User: The target is a DUF1870 family protein from Nocardia.

Target sequence: MGDTSANRGAAWYRATRKLLGLNDRQWWAEYIGVSSSVVDQWERGKQAIPAHRIEQLAEISAQVLDLIDTTIAAIDAGERGLVLVTYRTNHDYRVAEPGSVFPAAWHEAWTARVVAERPEVELRWAEPASPE

Starting binder: DIKFYKAIIQSFKNLVQFLEAKASSPSFPFASPNGDEDEVEKLHKFIIIRMARKTIRRLEKLLAKVKDEKLRKEIRELIEKLKKILEKLLQ

Folding the sequences together gives this model.
């Protein structure tokens, strides 16, 4: 499938953002540097989504697919009984993954997609981090 | 054009930062029920190495499309960071 950006409209934008666990529209708007009302207008089909915003989200989605595929390959190469760990809160995730700019829900979403493909792998909550 | 590629490059900057942090700290989210830390470390390295290689390939494709020399320099710098991660982990 080559360039299909012309088919990526309002519903695609909202569905993709939610599939990625980027559910908080306010957070996403701040991340990309627009107002949340602009994102709302895009997703309601009231304002055309600029091409660079479509491709920005598509690129994040492609990077997550790479991460999912790579993690599945690692599971297939590893011993049986592996456990995949995810995070209840942004605080827990930020302590565990200080290099990530994304919320814990992003991590939860892609790891859930991994275990959907490998249901024998347990998805488990990380131990809570110490309070800051 | 420039806005188009800047947005895409920013997502790659974030990914490279993510991979650099993971290469420095084995916090990738596997646990072994047997407590085999060596197995978890191998899986951690496997994921980072493959992600770095995939990301280099995607950045090389992007470089072929971008004409702006400042943006091309940013892309090349990201590729070099990923190559350093690979060099470190493949020792």

Reply: Every structure and binding outcome here is computed, not measured.

User: Binder Phe18 touches target Ser100, Lys22 pairs with target Glu97, and Pro29 meets target Val85 and His107. Does swapping phenylalanine 18 to valine, lysine 22 to isoleucine and proline 29 to alanine make a stronger binder?

Reply: No, it's predicted to be weaker, so the start remains the reference. The Glu97 salt bridge and His107 contact disappear, and either loss may contribute.

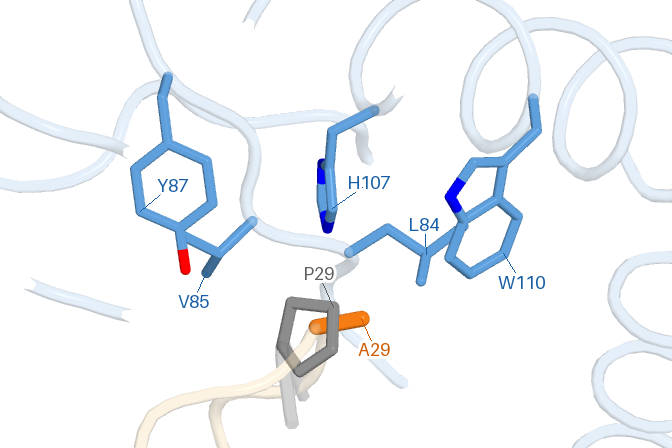
Proline 29 to alanine near target Val85 and His107, with the old side chain gray, the new orange and target residues blue. Here and below, any dashes link polar atoms that lie close in one sampled model; only those that persist from model to model count as bonds in the text.

User: Binder Ser11 and Asn14 hydrogen-bond to target Gln63 and Tyr31, respectively. Does swapping serine 11 to histidine, asparagine 14 to leucine and proline 29 to valine cost affinity?

Reply: Yes, predicted affinity falls sharply. The Gln63 bond survives, but losing the Tyr31 bond and the contact with target His107 may hurt.

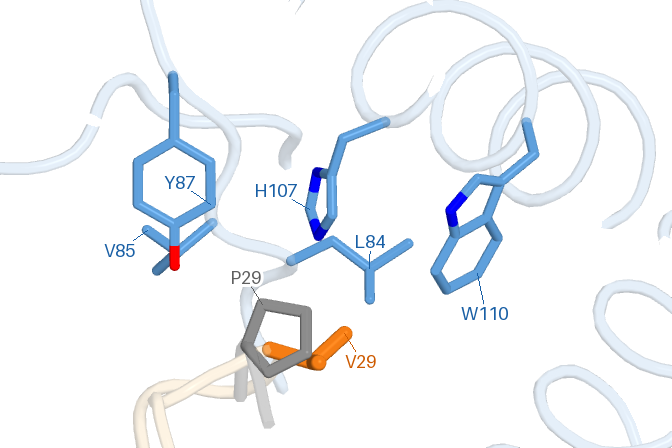
Proline 29 to valine near target Val85 and His107.

User: Binder Ala31 shares a backbone hydrogen bond with target Val83. Does alanine 31 to glutamate strengthen the hold?

Reply: No, modelled binding stays roughly where it was. Glutamate adds packing on target Val85 and a salt bridge to Arg124, perhaps offset by the cost of shedding water.

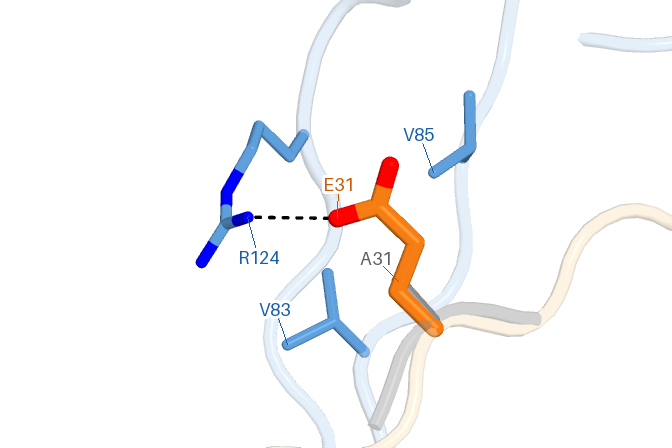
Alanine 31 to glutamate near target Val83, Val85 and Arg124.

User: Binder Ile8 touches target Glu55 and Glu59, while Ser11 and Leu15 meet target Gln63. With isoleucine 8 to leucine, serine 11 to threonine and leucine 15 to lysine, which way would binding move?

Reply: Downward, the prediction says. Threonine trades the Gln63 hydrogen bond for packing on target Glu59 and Ile60, and lysine hardly reaches Gln63. No single swap can be blamed.

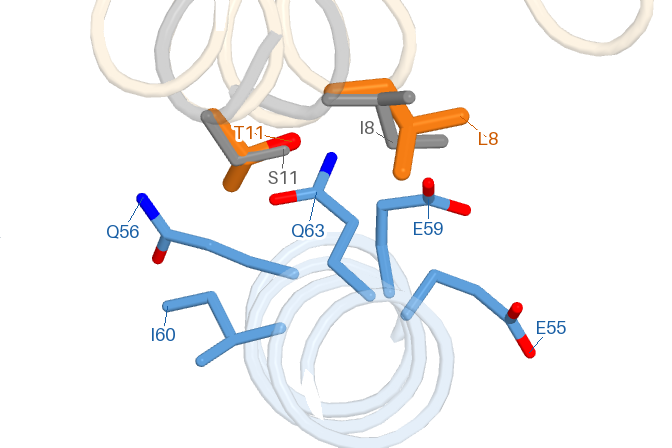
Serine 11 to threonine and isoleucine 8 to leucine near target Glu55, Glu59 and Ile60.

User: Is serine 11 to valine alone, giving up that bond to target Gln63, stronger than the reference?

Reply: Yes, it's predicted to be stronger, and becomes the reference. Valine rests against target Glu59 and Ile60, suggesting this spot suits a compact hydrophobic side chain.

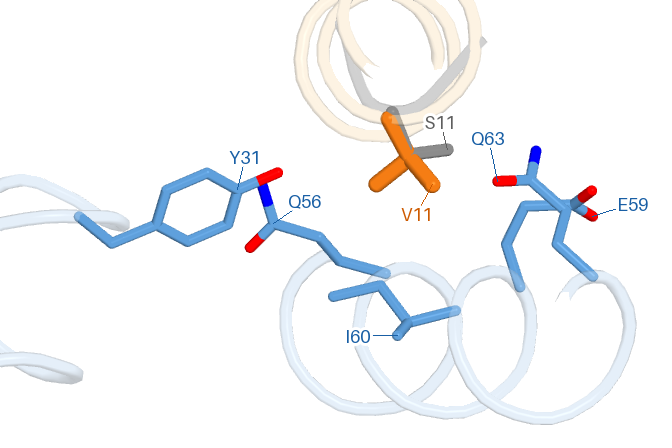
Serine 11 to valine near target Glu59, Ile60 and Gln63.

User: Binder Gln10 only grazes target Tyr31. Is the glutamine 10 to isoleucine mutant a stronger binder?

Reply: No, it's expected to bind about as well. Isoleucine also just brushes Tyr31, probably burying little surface.

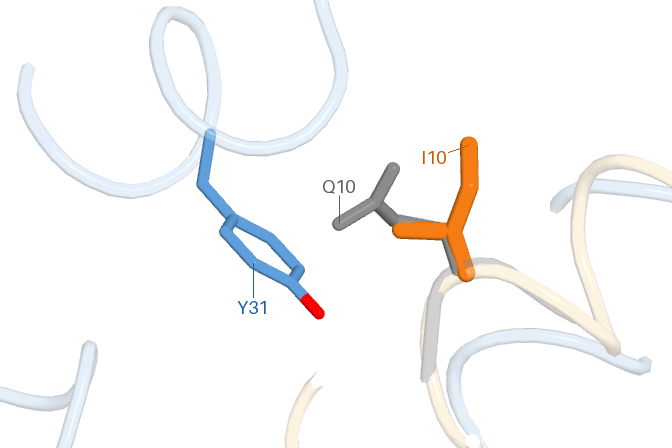
Glutamine 10 to isoleucine near target Tyr31.

User: Binder Phe12 lies against target Glu59. Does the phenylalanine 12 to glutamine mutant lose affinity?

Reply: No, predicted affinity is preserved. New hydrogen bonds to target Glu59 and Gln63 may compensate for the missing ring.

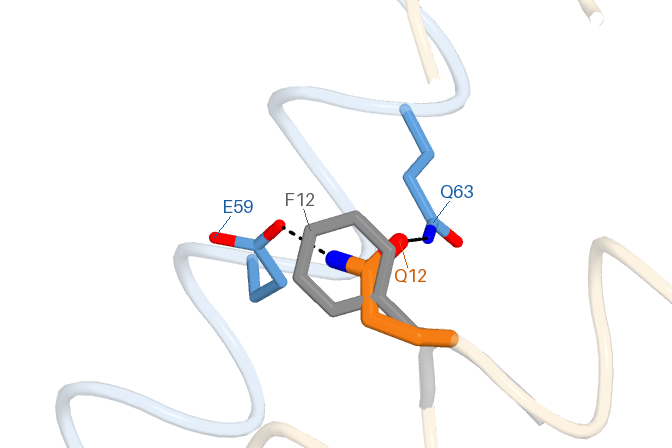
Phenylalanine 12 to glutamine near target Glu59 and Gln63.

User: In the binder's second helix, Lys54 touches target Asp66. Does lysine 54 to leucine tighten the grip?

Reply: No, computed binding holds steady. Leucine keeps that contact, so the positive charge seems dispensable.

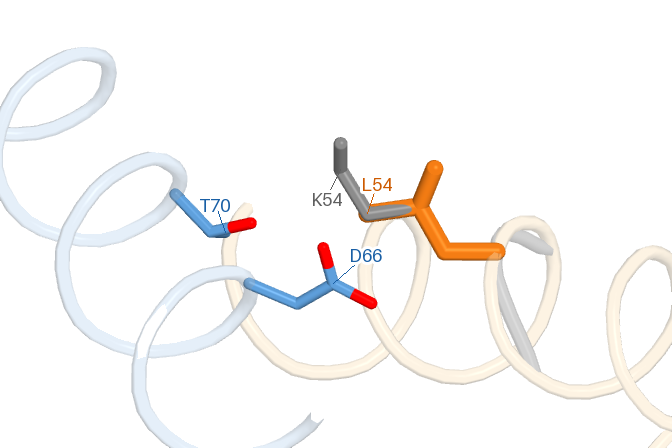
Lysine 54 to leucine near target Asp66 and Thr70.

User: Binder Val11 touches target Glu59 and Ile60, Ala21 skims target Gly99, and Glu39 meets target Glu79. Where would valine 11 to tryptophan, alanine 21 to asparagine and glutamate 39 to lysine take binding?

Reply: Far downward, by prediction. Tryptophan reaches target Gln63 and Phe102, asparagine finds no lasting partner, and lysine pairs with Glu79. The first helix loses contacts with target Ala51 and His52, perhaps displaced by the bulky ring.

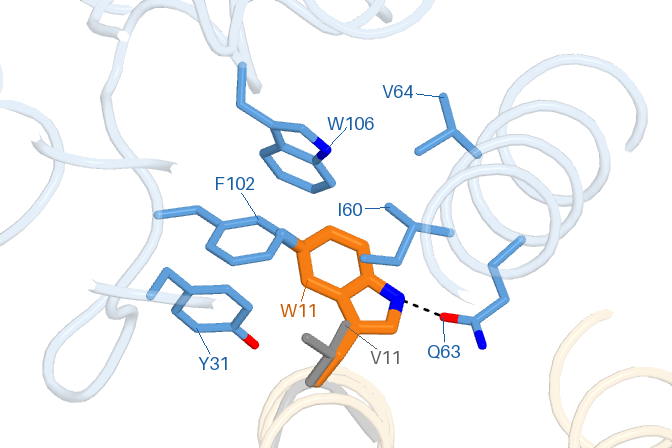
Valine 11 to tryptophan near target Ile60 and Phe102, with the old binder overlaid on the new pose.

User: Binder Phe4 touches target Ala51, His52 and Glu55, while the binder loop's Pro29 and Ala31 line target Val83 to Val85. Does combining phenylalanine 4 to threonine, proline 29 to leucine and alanine 31 to glutamate beat the reference?

Reply: Yes, predicted binding is stronger, and all three swaps join the reference. Threonine keeps the His52 and Glu55 contacts, leucine adds target Trp110, and glutamate pairs with target Arg124. Glutamate alone makes little difference earlier, so leucine's hydrophobic packing is a plausible contributor, though it isn't isolated.

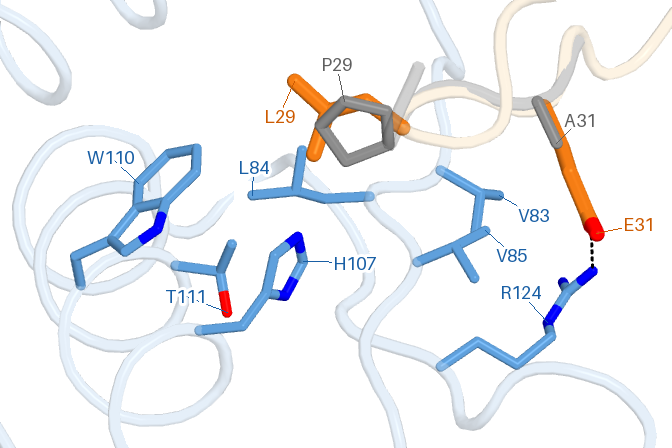
Proline 29 to leucine and alanine 31 to glutamate near target Trp110 and Arg124.

User: Binder Phe12, Glu31 and Pro33 meet target Glu59, Arg124 and Gly81, respectively. Do phenylalanine 12 to tyrosine, glutamate 31 to glutamine and proline 33 to lysine make a stronger binder?

Reply: No, it's predicted to bind similarly. Tyrosine hydrogen-bonds to Glu59, and lysine gains a backbone bond to Gly81 and a salt bridge to target Glu122. Lost bridges to Arg124 and Glu59 may cancel those gains.

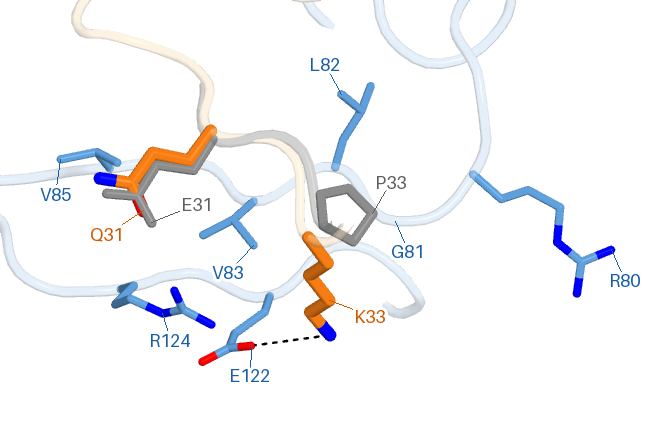
Glutamate 31 to glutamine and proline 33 to lysine near target Gly81, Glu122 and Arg124.

User: Binder Ala21 scarcely reaches target Gly99. Does the alanine 21 to methionine mutant lose affinity?

Reply: No, computed affinity is retained. Methionine lies on target Pro98 and Gly99, a loop perhaps too exposed to reward extra packing.

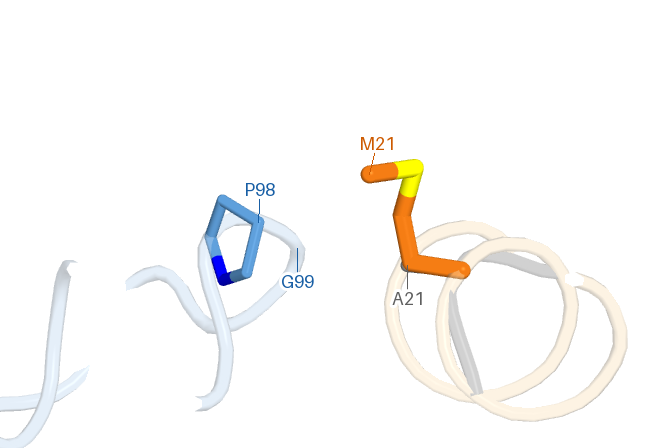
Alanine 21 to methionine near target Pro98 and Gly99.

User: Binder Val11 sits against target Glu59 and Ile60, Arg50 against target Thr70, and Met51 against target Asp66, Leu67 and Thr70. Do valine 11 to tryptophan, arginine 50 to glutamine and methionine 51 to histidine strengthen the hold?

Reply: No, modelled binding gets weaker. Tryptophan reaches target Leu22, Tyr31, Phe102 and Trp106, and glutamine keeps Thr70 while histidine loses it. Crowding by the ring or poorer second-helix packing could be responsible.

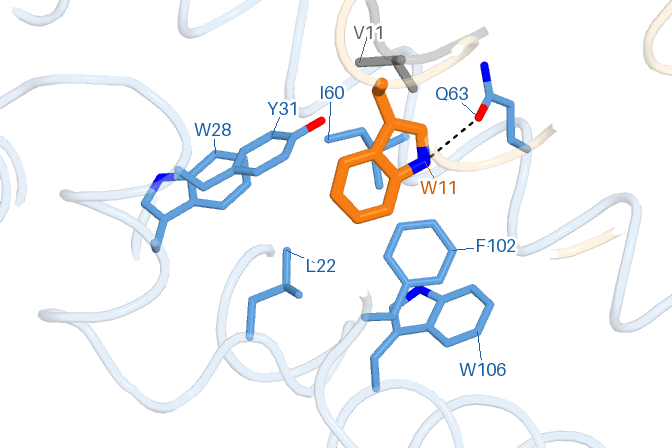
Valine 11 to tryptophan near target Tyr31, Phe102 and Trp106.

User: If the reference acquires phenylalanine 12 to histidine, changing the ring against target Glu59, which way would binding move?

Reply: Probably nowhere; the prediction stays flat. Histidine hydrogen-bonds to target Glu59 and Gln63 while binder Arg58 loses its Glu59 salt bridge, possibly an even trade.

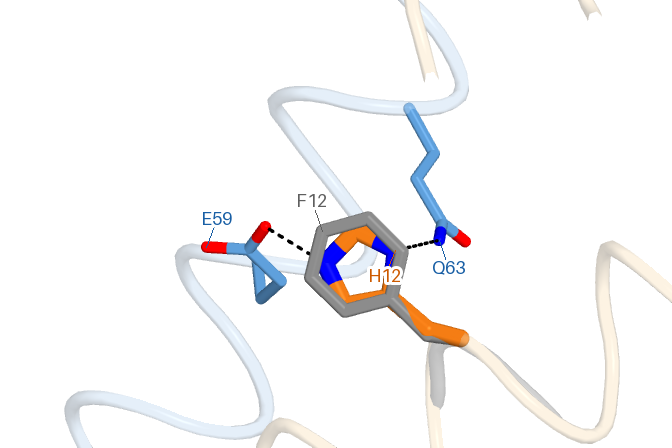
Phenylalanine 12 to histidine near target Glu59 and Gln63.

User: In the binder's loop, Phe28 touches target Ala96. Is the phenylalanine 28 to proline mutant stronger than the reference?

Reply: No, it's predicted to be equivalent. Proline makes no stable contact, but binder Ser27 takes over at Ala96, which may compensate.

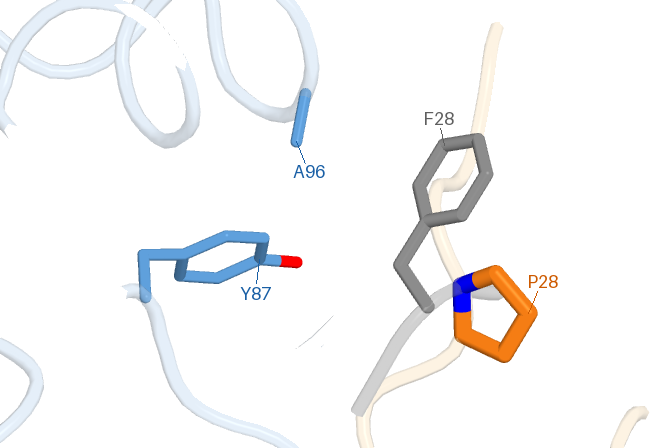
Phenylalanine 28 to proline near target Tyr87 and Ala96.

User: Binder Phe18 nestles against target Ser100 and Trp106. Is the phenylalanine 18 to tyrosine mutant a stronger binder?

Reply: No, expected binding is much the same. Tyrosine keeps both contacts and hydrogen-bonds to target Glu97, perhaps merely replacing a bond to water.

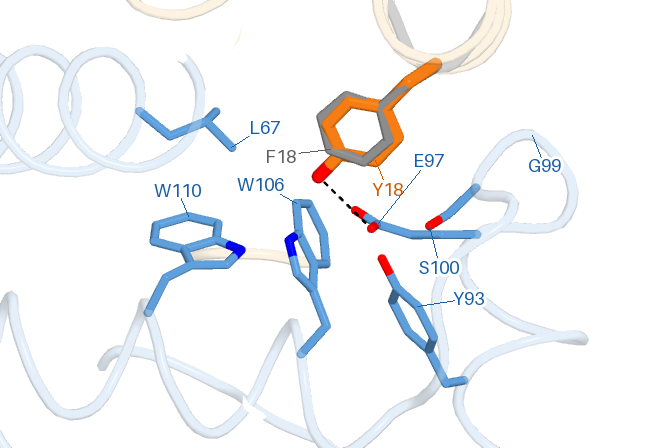
Phenylalanine 18 to tyrosine near target Glu97, Ser100 and Trp106.

User: Binder Phe12, Leu15 and Glu31 contact target Glu59, Gln63 and Arg124, respectively. Is affinity lost with phenylalanine 12 to leucine, leucine 15 to glutamine and glutamate 31 to isoleucine?

Reply: No, predicted affinity is preserved. Leucine makes only glancing contact, and glutamine still meets Gln63. Isoleucine's packing on target Val83 and Val85 may replace the lost salt bridge.

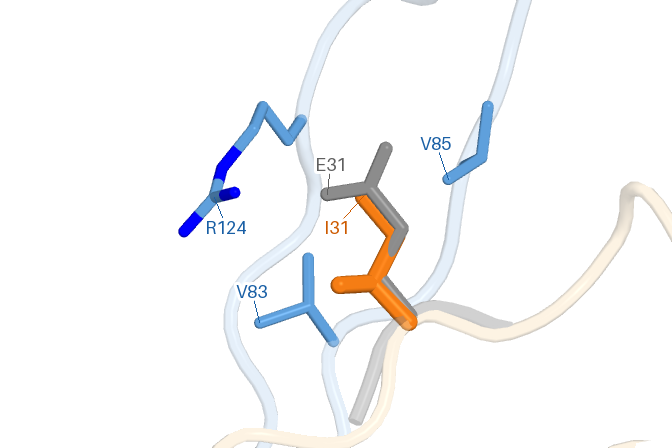
Glutamate 31 to isoleucine near target Val83, Val85 and Arg124.

User: Which design comes out best?

Reply: The reference carrying phenylalanine 4 to threonine, serine 11 to valine, proline 29 to leucine and alanine 31 to glutamate. It's predicted to bind far better than the start, with a confidently modelled interface.

Final binder: DIKTYKAIIQVFKNLVQFLEAKASSPSFLFESPNGDEDEVEKLHKFIIIRMARKTIRRLEKLLAKVKDEKLRKEIRELIEKLKKILEKLLQ

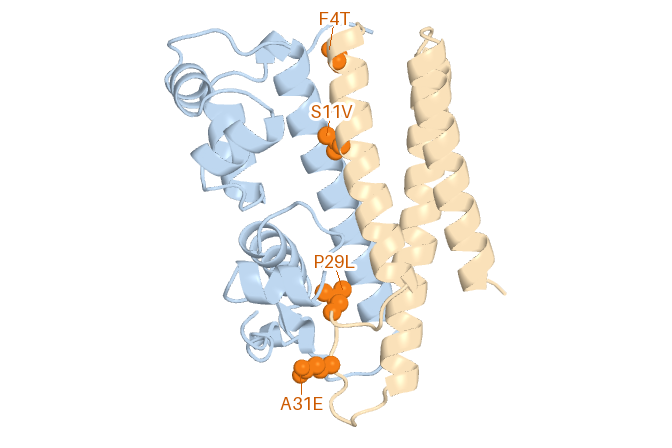
The final complex, with the target pale blue, the binder pale orange and the swapped side chains as orange spheres.

User: What does this target want from a binder?

Reply: The predictions favor a compact hydrophobic residue at binder position 11, against target Glu59 and Ile60; valine there is the only swap that helps alone. They also favor a loop whose backbone pairs with target Val83 and Val85, probably helped by binder Leu29 reaching target Trp110.

The best design keeps polar Asn14 at target Tyr31, an aromatic residue 18 at target Trp106, and positive Lys22 at target Glu97. Hydrophobic binder residues Phe30, Leu43, Phe46, Ile47 and Met51 cover the target helix around Thr70 and Ala74, though none is swapped alone.

Binder positions 10, 12, 21, 28, 31 and 54 tolerate change, and extra polar contacts by themselves bring little predicted gain. The predictions lean against bulky rings at 11 and alanine or valine at 29, although those appear only alongside other swaps.